Edits to a nanobody against Trichinella actin-1-like protein

The binder covers a largely helical surface of the actin-1-like protein of Trichinella, where aromatic and aliphatic side chains lie beside acidic ones and short polar loops. Structures and binding outcomes are all computed, not measured.

Target sequence: MDPDSTRPVVIDNGSGVLKAGFAGDDAPISVFPSIIGRPRYQGVLIGMAEKSSYVGDEAQNMRGLLTLKYPIEHGIVTNWDDMELLWHHTFYNEMRVAPPFVCD

Starting nanobody: QVQLQESGGGLVQAGGSLRLSCVASGRTLSGYHMVWFRQAPGKERKFVAAIYRDSPEYAESVKGRFTISRDNAKNTVHLQMNSLKPEDTAVYYCHSHSLRSNEQYWGKGTQVTVSS

Structure prediction before any mutation:
């Protein structure tokens, strides 16, 4: 791990909105809804790229076709599996950085 | 005691394909993030692909060429590497982690060499 190449990541896991960025920045670099969406019925997304789950903005934009789940309600994690999926999206898709412990 | 064992590396011509496998022992890792990293000589270890449950994510440099998948029955994750380029030459490491529990495990790596 190179100290000069790794900046601390800050994640605010809000019940409605997740904010992610780097320590020392004036604003987060990614802000998106804290939701997981899954297709309501088989074939509901005919003619589109099929995914078993959608996260954040993508889930919100498609909410009419999805069953939405909120991994955090009133500051409490409601489903740890969905929380891990939310973090997975945050690090590898939105931030495009590895979690800090992965650099060990 | 969790151990990760990579296999499938080797020497291949540019444009060729390789399939890497990572077998976990000591515990079922179906609830863990499974990640491939690679490290070229003298470079930092870089993210290649990750999968949690059935949701894959890819580094931009490999998207469309590499496919990550997992077989929970065999406690194995795979990386199918197509259209290989000399720039893909590196030691490939299998990594497993859970953010909830702050657990992480690393394999010993497998060498991939792509000749022009």
């Amino acid at each position: 791990m190179d100290p000069d190449s790794t900046r601390p990541v800050v994640i605010d896991n809000g019940s409605g909105v997740l904010k992610a960025g780097f320590a020392g920045d004036d604003a987060p670099i990614s802000v998106f809804p804290s939701i997981i969406g899954r297709p309501r019925y088989q074939g509901v997304l005919i003619g589109m790229a099929e995914k078993s789950s959608y996260v954040g903005d993508e889930a919100q934009n498609m909410r009419g076709l999805l069953t939405l789940k909120y991994p955090i309600e009133h500051g409490i994690v409601t489903n740890w599996d969905d929380m891990e999926l939310l973090w997975h999206h945050t690090f590898y898709n939105e931030m495009r950085v590895a979690p800090p412990f992965v650099c060990d | 005691q969790v151990q990760l064992q990579e296999s499938g590396g080797g020497l291949v011509q540019a444009g060729g394909s390789l399939r890497l496998s990572c077998v976990a022992s000591g515990r079922t890792l179906s609830g863990y993030h499974m990640v491939w990293f690679r490290q070229a000589p003298g470079k930092e270890r870089k993210f290649v692909a990750a999968i949690y449950r059935d949701s894959p994510e890819y580094a931009e440099s490999v998207k469309g060429r590499f496919t990550i998948s997992r077989d929970n029955a065999k406690n194995t994750v795979h990386l199918q590497m197509n259209s290989l380029k000399p720039e893909d030459t590196a030691v490939y490491y299998c990594h497993s982690h859970s953010l909830r529990s702050n657990e992480q495990y690393w394999g010993k790596g497998t060498q991939v060499t792509v000749s022009s």

Numbering is sequential along each chain, not by an antibody scheme. Each step edits the reference, the best design so far.

1. In this model, isoleucine in place of Leu99 and histidine in place of Arg100, both in CDR3, appear to leave the binder better at binding. Both positions keep their backbone hydrogen bonds to target Glu84. Ile99 still lies against target Trp87, Phe91 and Phe101, though no longer Pro99, and His100 takes over the contact with target Trp80. The contacts do not explain the gain. Both edits are kept.

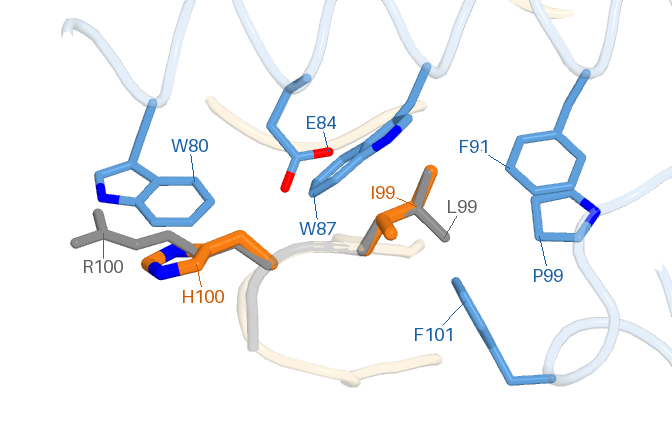
Ile99 and His100 near target Trp80, Glu84, Trp87 and Phe91, with old side chains gray, new ones orange and target residues blue. Each close-up shows one of several predicted models, with close polar atoms joined by dashes; the discussion ignores those that don't recur across predictions.

2. If tryptophan is put in place of Val35 (CDR1), methionine of Arg53 and glycine of Ser55 (CDR2), and aspartate of His97 (CDR3), the binder is predicted to bind far worse. It cannot be placed reliably. In the reference, Val35 and His97 meet target Tyr92, Arg53 pairs with target Asp81, and Ser55 hydrogen-bonds to target Ser53. Crowding from tryptophan or a charge among hydrophobic residues could be responsible. The reference stands.

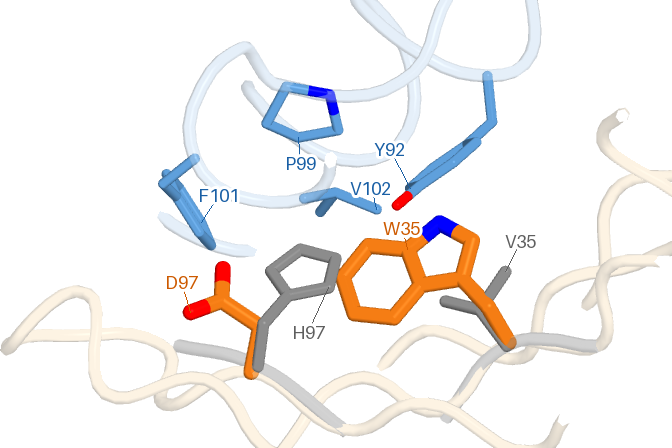
Asp97 and Trp35 laid onto the earlier pose, near target Tyr92, Pro99, Phe101 and Val102.

3. For binding, phenylalanine in place of Tyr52 (CDR2) with lysine in place of Ser98 (CDR3) is predicted to be harmful. Phe52 retains the packing against target Glu84, Leu85 and His88 but lacks the hydroxyl that bonded to Asp81. Lys98 gives up serine's hydrogen bond to target Glu84. Either loss may matter, and the pair is dropped.

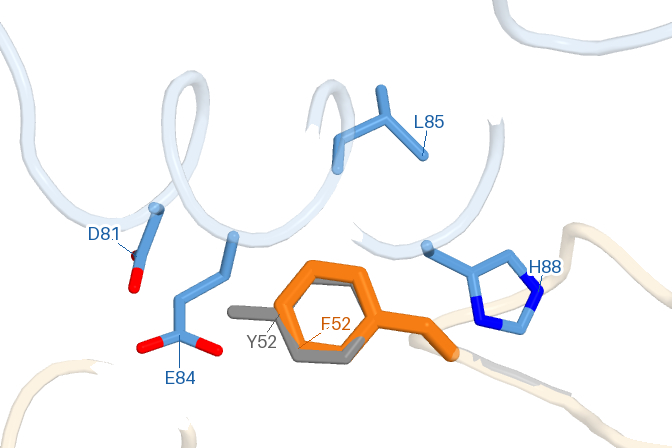
Phenylalanine in place of Tyr52, with target Asp81, Glu84, Leu85 and His88.

4. Under leucine in place of Val35, phenylalanine of Tyr52, arginine of Ser55 and threonine of Gln104 (CDR3), predicted binding is far worse. No dependable pose emerges. The edits disturb contacts across the site, from Ser55 on target Ser53 to Gln104 on target Phe101, so none can be singled out. All are discarded.

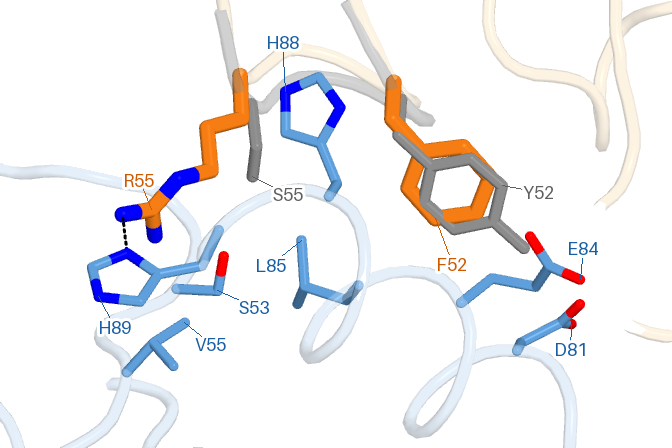
Arg55 and Phe52 with target Ser53, Asp81, Leu85 and His88.

5. The binder bearing histidine in place of Ser55 and lysine in place of Ser98 is predicted to engage the target more tightly than the reference does. His55 preserves serine's bonds to target Ser53 and His88, adds a hydrogen bond to the Ser53 backbone and rests against Leu85. Lys98 only grazes the target, and the links from binder Tyr52 and Arg53 to target Asp81 weaken or vanish. The polar ring of His55 is the likelier source of the gain, although it is not tested alone. Both edits are carried forward.

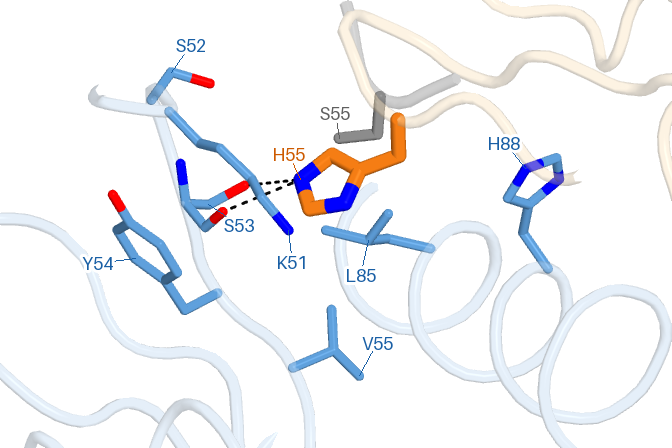
Histidine in place of Ser55, with target Ser52, Ser53, Leu85 and His88.

6. In this model, arginine in place of Met34 (CDR1), phenylalanine of Tyr52, leucine of Arg53 and leucine of Ser101 (CDR3) appear to improve binding. Phe52 keeps its packing while losing a hydrogen bond to the backbone of target Asp81. Leu53 forfeits a salt bridge to target Asp82 but removes a positive charge from beside target Arg38, which may relieve repulsion. Binder positions 34 and 101 make no lasting contact before or after. This variant becomes the reference.

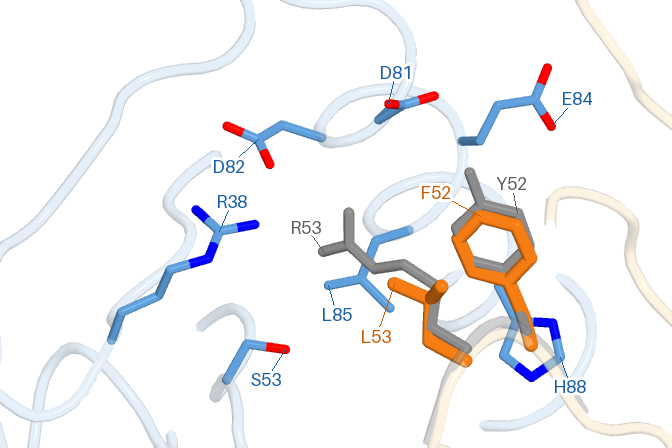
Phe52 and Leu53 with target Arg38, Asp81, Asp82 and His88.

7. If arginine is put in place of Asn102 and glycine in place of Gln104, both in CDR3, the binder is expected to bind better. Arg102 lies against target Phe101, which asparagine only brushed, while Gly104 surrenders glutamine's packing and hydrogen bond there. Framework Trp106 gains a hydrogen bond to the backbone of target Val102, perhaps because glycine makes room. Both edits are retained.

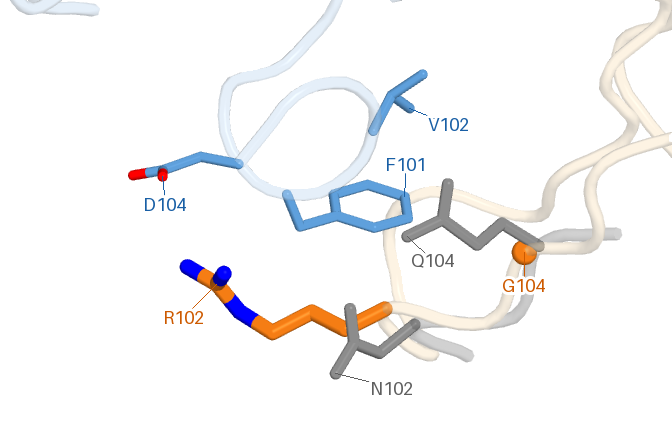
Gly104 and Arg102 with target Phe101 and Val102.

8. For binding, tyrosine in place of Ile51 (CDR2) with lysine in place of Ile99 is predicted to be very harmful. The pose becomes uncertain. Ile51 hardly reaches the target, whereas Ile99 sits among target Trp87, Phe91, Pro99 and Phe101, a hydrophobic patch that probably accommodates a charge poorly. Neither edit is kept.

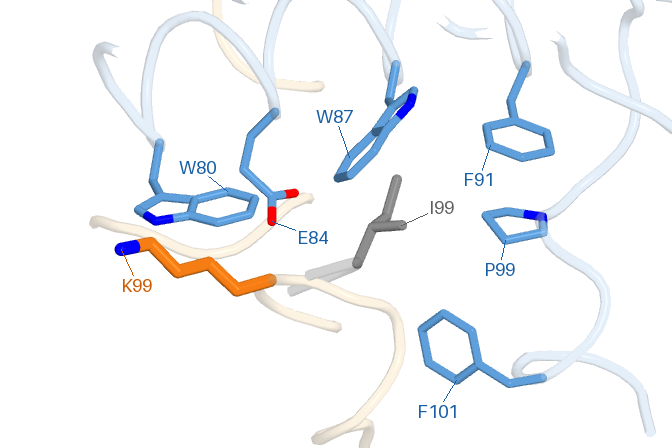
Lys99 laid onto the earlier pose, near target Trp87, Phe91, Pro99 and Phe101.

9. Under glutamine in place of Ile51 and serine in place of Ile99, computed binding is far worse. Again there is no reliable pose. Small, polar serine would leave the same hydrophobic patch unfilled, although the edit at binder position 51 may contribute. The reference is unchanged.

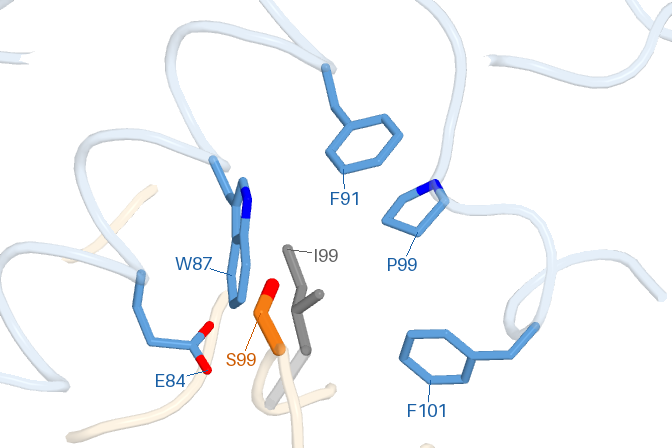
Ser99 laid onto the earlier pose, near target Trp87, Phe91, Pro99 and Phe101.

10. The binder bearing histidine in place of Ile51 and tryptophan in place of His55 is predicted to engage the target far less tightly. His51 remains peripheral. Trp55 spreads over target Lys51, Ser53, Tyr54 and Val55 but loses the hydrogen bonds to Ser53, suggesting that broader packing does not replace polar pairing here. The pair is set aside.

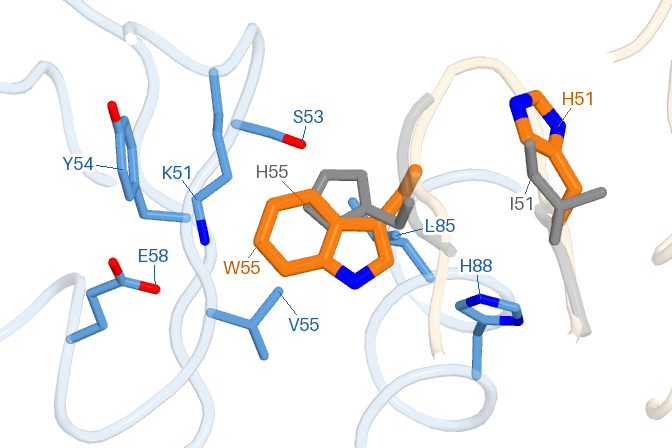
Trp55 and His51 with target Lys51, Ser53, Tyr54, Val55 and His88.

11. In this model, valine in place of Phe52, glycine of Asp54 (CDR2), aspartate of Lys98 and leucine of Ile99 appear to leave the binder far worse at binding. Its placement is unresolved. Valine removes the ring on target Leu85 and His88, glycine cannot supply aspartate's hydrogen bonds to target Ser52, and Asp98 might repel target Glu84. Leu99, present in the starting design, is a less likely cause. None is adopted.

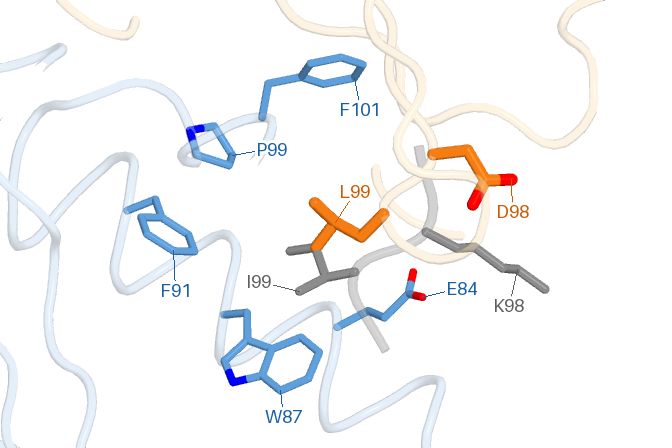
Leu99 and Asp98 with target Glu84, Trp87, Phe91 and Phe101.

12. If glutamine is put in place of Tyr58 (CDR2) and phenylalanine in place of Gly104, the binder is expected to bind far worse. Gln58, like tyrosine, just skims target Arg96. Phe104 packs against target Phe101 and Val102, but binder His97 loses target Phe101 and binder Ile99 loses target Pro99. The added bulk may displace its CDR3 neighbors. The reference stays.

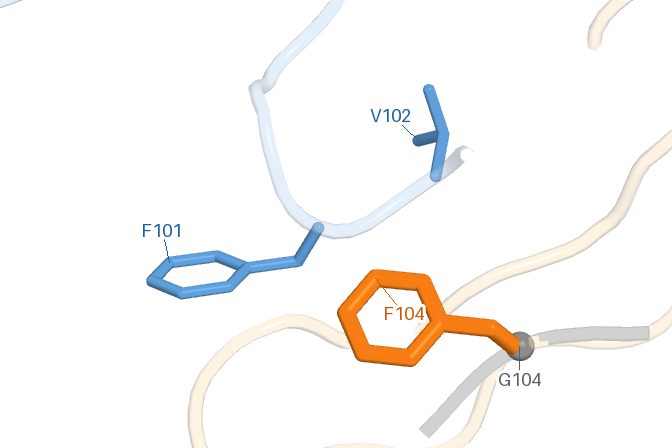
Phenylalanine in place of Gly104, with target Phe101 and Val102.

13. For binding, tyrosine in place of Phe52, serine of Lys98, arginine of His100 and glutamine of Gly104, all starting residues, are together predicted to be harmful. Tyr52 and Gln104 recover hydrogen bonds to the target backbone. However, Arg100 lacks the contact with target Trp87 and the additional bond to Glu84 that His100 now makes, and binder Trp106 loses its bond to target Val102. These losses may outweigh the gains, and the reversions are dropped.

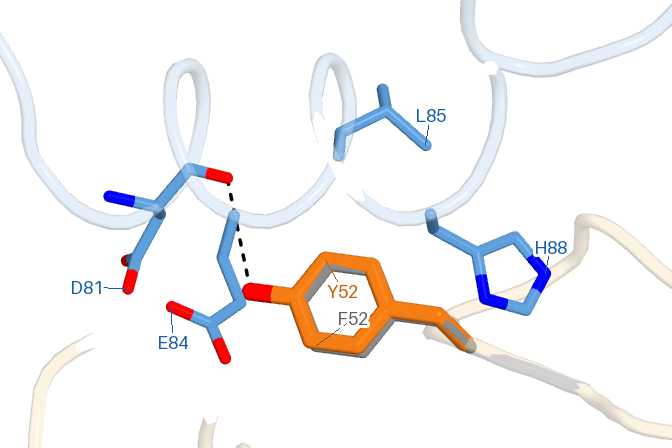
Tyrosine in place of Phe52, with target Asp81, Glu84, Leu85 and His88.

14. Under tyrosine in place of Glu57 (CDR2) and isoleucine in place of His100, modelled binding is far worse. Both positions keep their packing. Tyr57 exchanges a hydrogen bond to target Asn93 for one to His89, and Ile100 can bond to target Glu84 only through its backbone. Either polar change could account for the decline. Neither is carried forward.

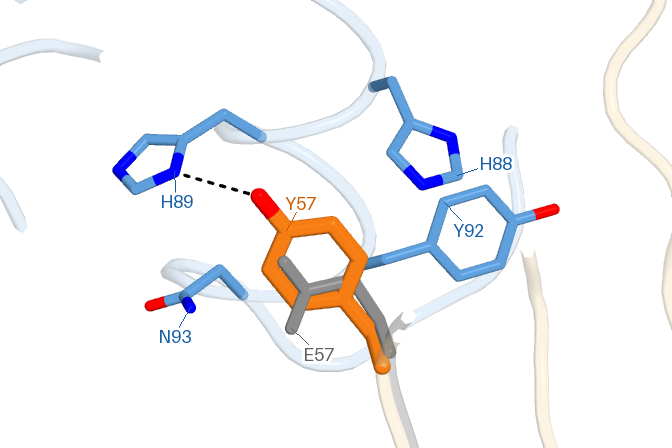
Tyrosine in place of Glu57, with target His88, His89, Tyr92 and Asn93.

15. The binder bearing arginine in place of Phe52, tyrosine of Glu57, phenylalanine of His97 and leucine of Lys98 is predicted to engage the target far less tightly. No trustworthy pose is found. Arginine brings charge to the contact with target Leu85, and phenylalanine cannot reproduce the hydrogen bond from His97 to target Tyr92. Their separate effects are unknown, and the variant is discarded.

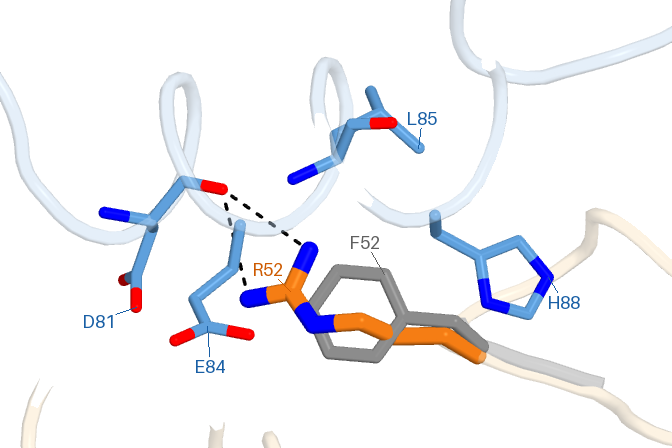
Arginine in place of Phe52, with target Asp81, Glu84, Leu85 and His88.

16. In this model, leucine in place of Val35, valine of Ile51, methionine of Phe52 and aspartate of Tyr58 appear to make binding far worse. The binder has no settled position. Leucine may crowd target Tyr92, and flexible methionine may be a poor substitute for a flat ring against target His88. The reference holds.

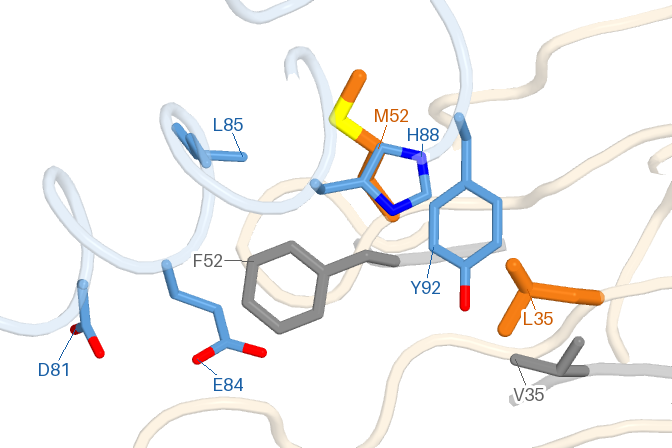
Met52 and Leu35 with target Glu84, Leu85, His88 and Tyr92.

17. If asparagine is put in place of Ile51 and histidine in place of Tyr58, the binder is expected to bind about equally well. Asn51 stays at the margin of target His88. His58 gains a backbone hydrogen bond to target Arg96, which framework Phe47 now also contacts, without evident benefit. Both positions seem to tolerate some change, and the reference is retained.

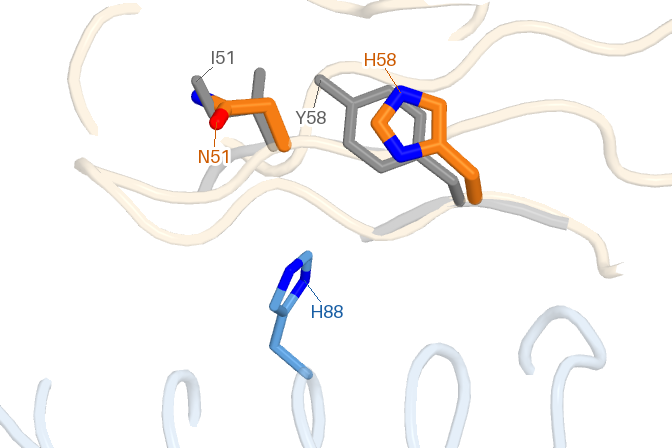
His58 and Asn51 with target His88.

The best design is that of step 7, which accumulates the edits of steps 1, 5, 6 and 7. It is predicted to bind far better than the starting nanobody, with a confidently modelled interface.

Final sequence: QVQLQESGGGLVQAGGSLRLSCVASGRTLSGYHRVWFRQAPGKERKFVAAIFLDHPEYAESVKGRFTISRDNAKNTVHLQMNSLKPEDTAVYYCHSHKIHLREGYWGKGTQVTVSS

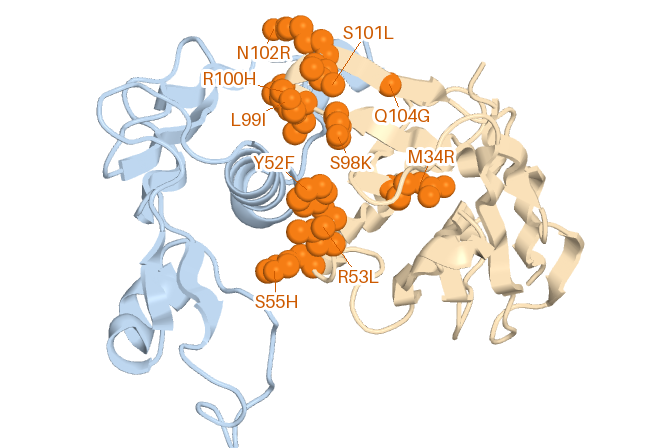
The final complex, with the target pale blue, the binder pale orange and side chains that differ from the start as orange spheres.

The predictions favor a binder that fills the target's hydrophobic patches and hydrogen-bonds around their edges, although edits always come in groups and individual preferences are inferences. Binder position 99 suits an aliphatic side chain against target Trp87, Phe91 and Phe101, and position 52 an aromatic ring against Leu85 and His88. Binder Val35 and His97 meet target Tyr92, while framework Phe37 and Trp106 cover target Val102. The favored polar pairs, binder first, are Asp54 with Ser52, His55 with Ser53, Glu57 with Asn93, Glu60 with Arg96, and His33 and His100 with Glu84. Near target Phe101, the predictions favor binder Arg102 together with Gly104. They disfavor charged or small polar residues at binder position 99, nonaromatic residues at 52, added bulk at 35 or 104, and trading the hydrogen bonds at 55, 57 or 100 for more hydrophobic side chains.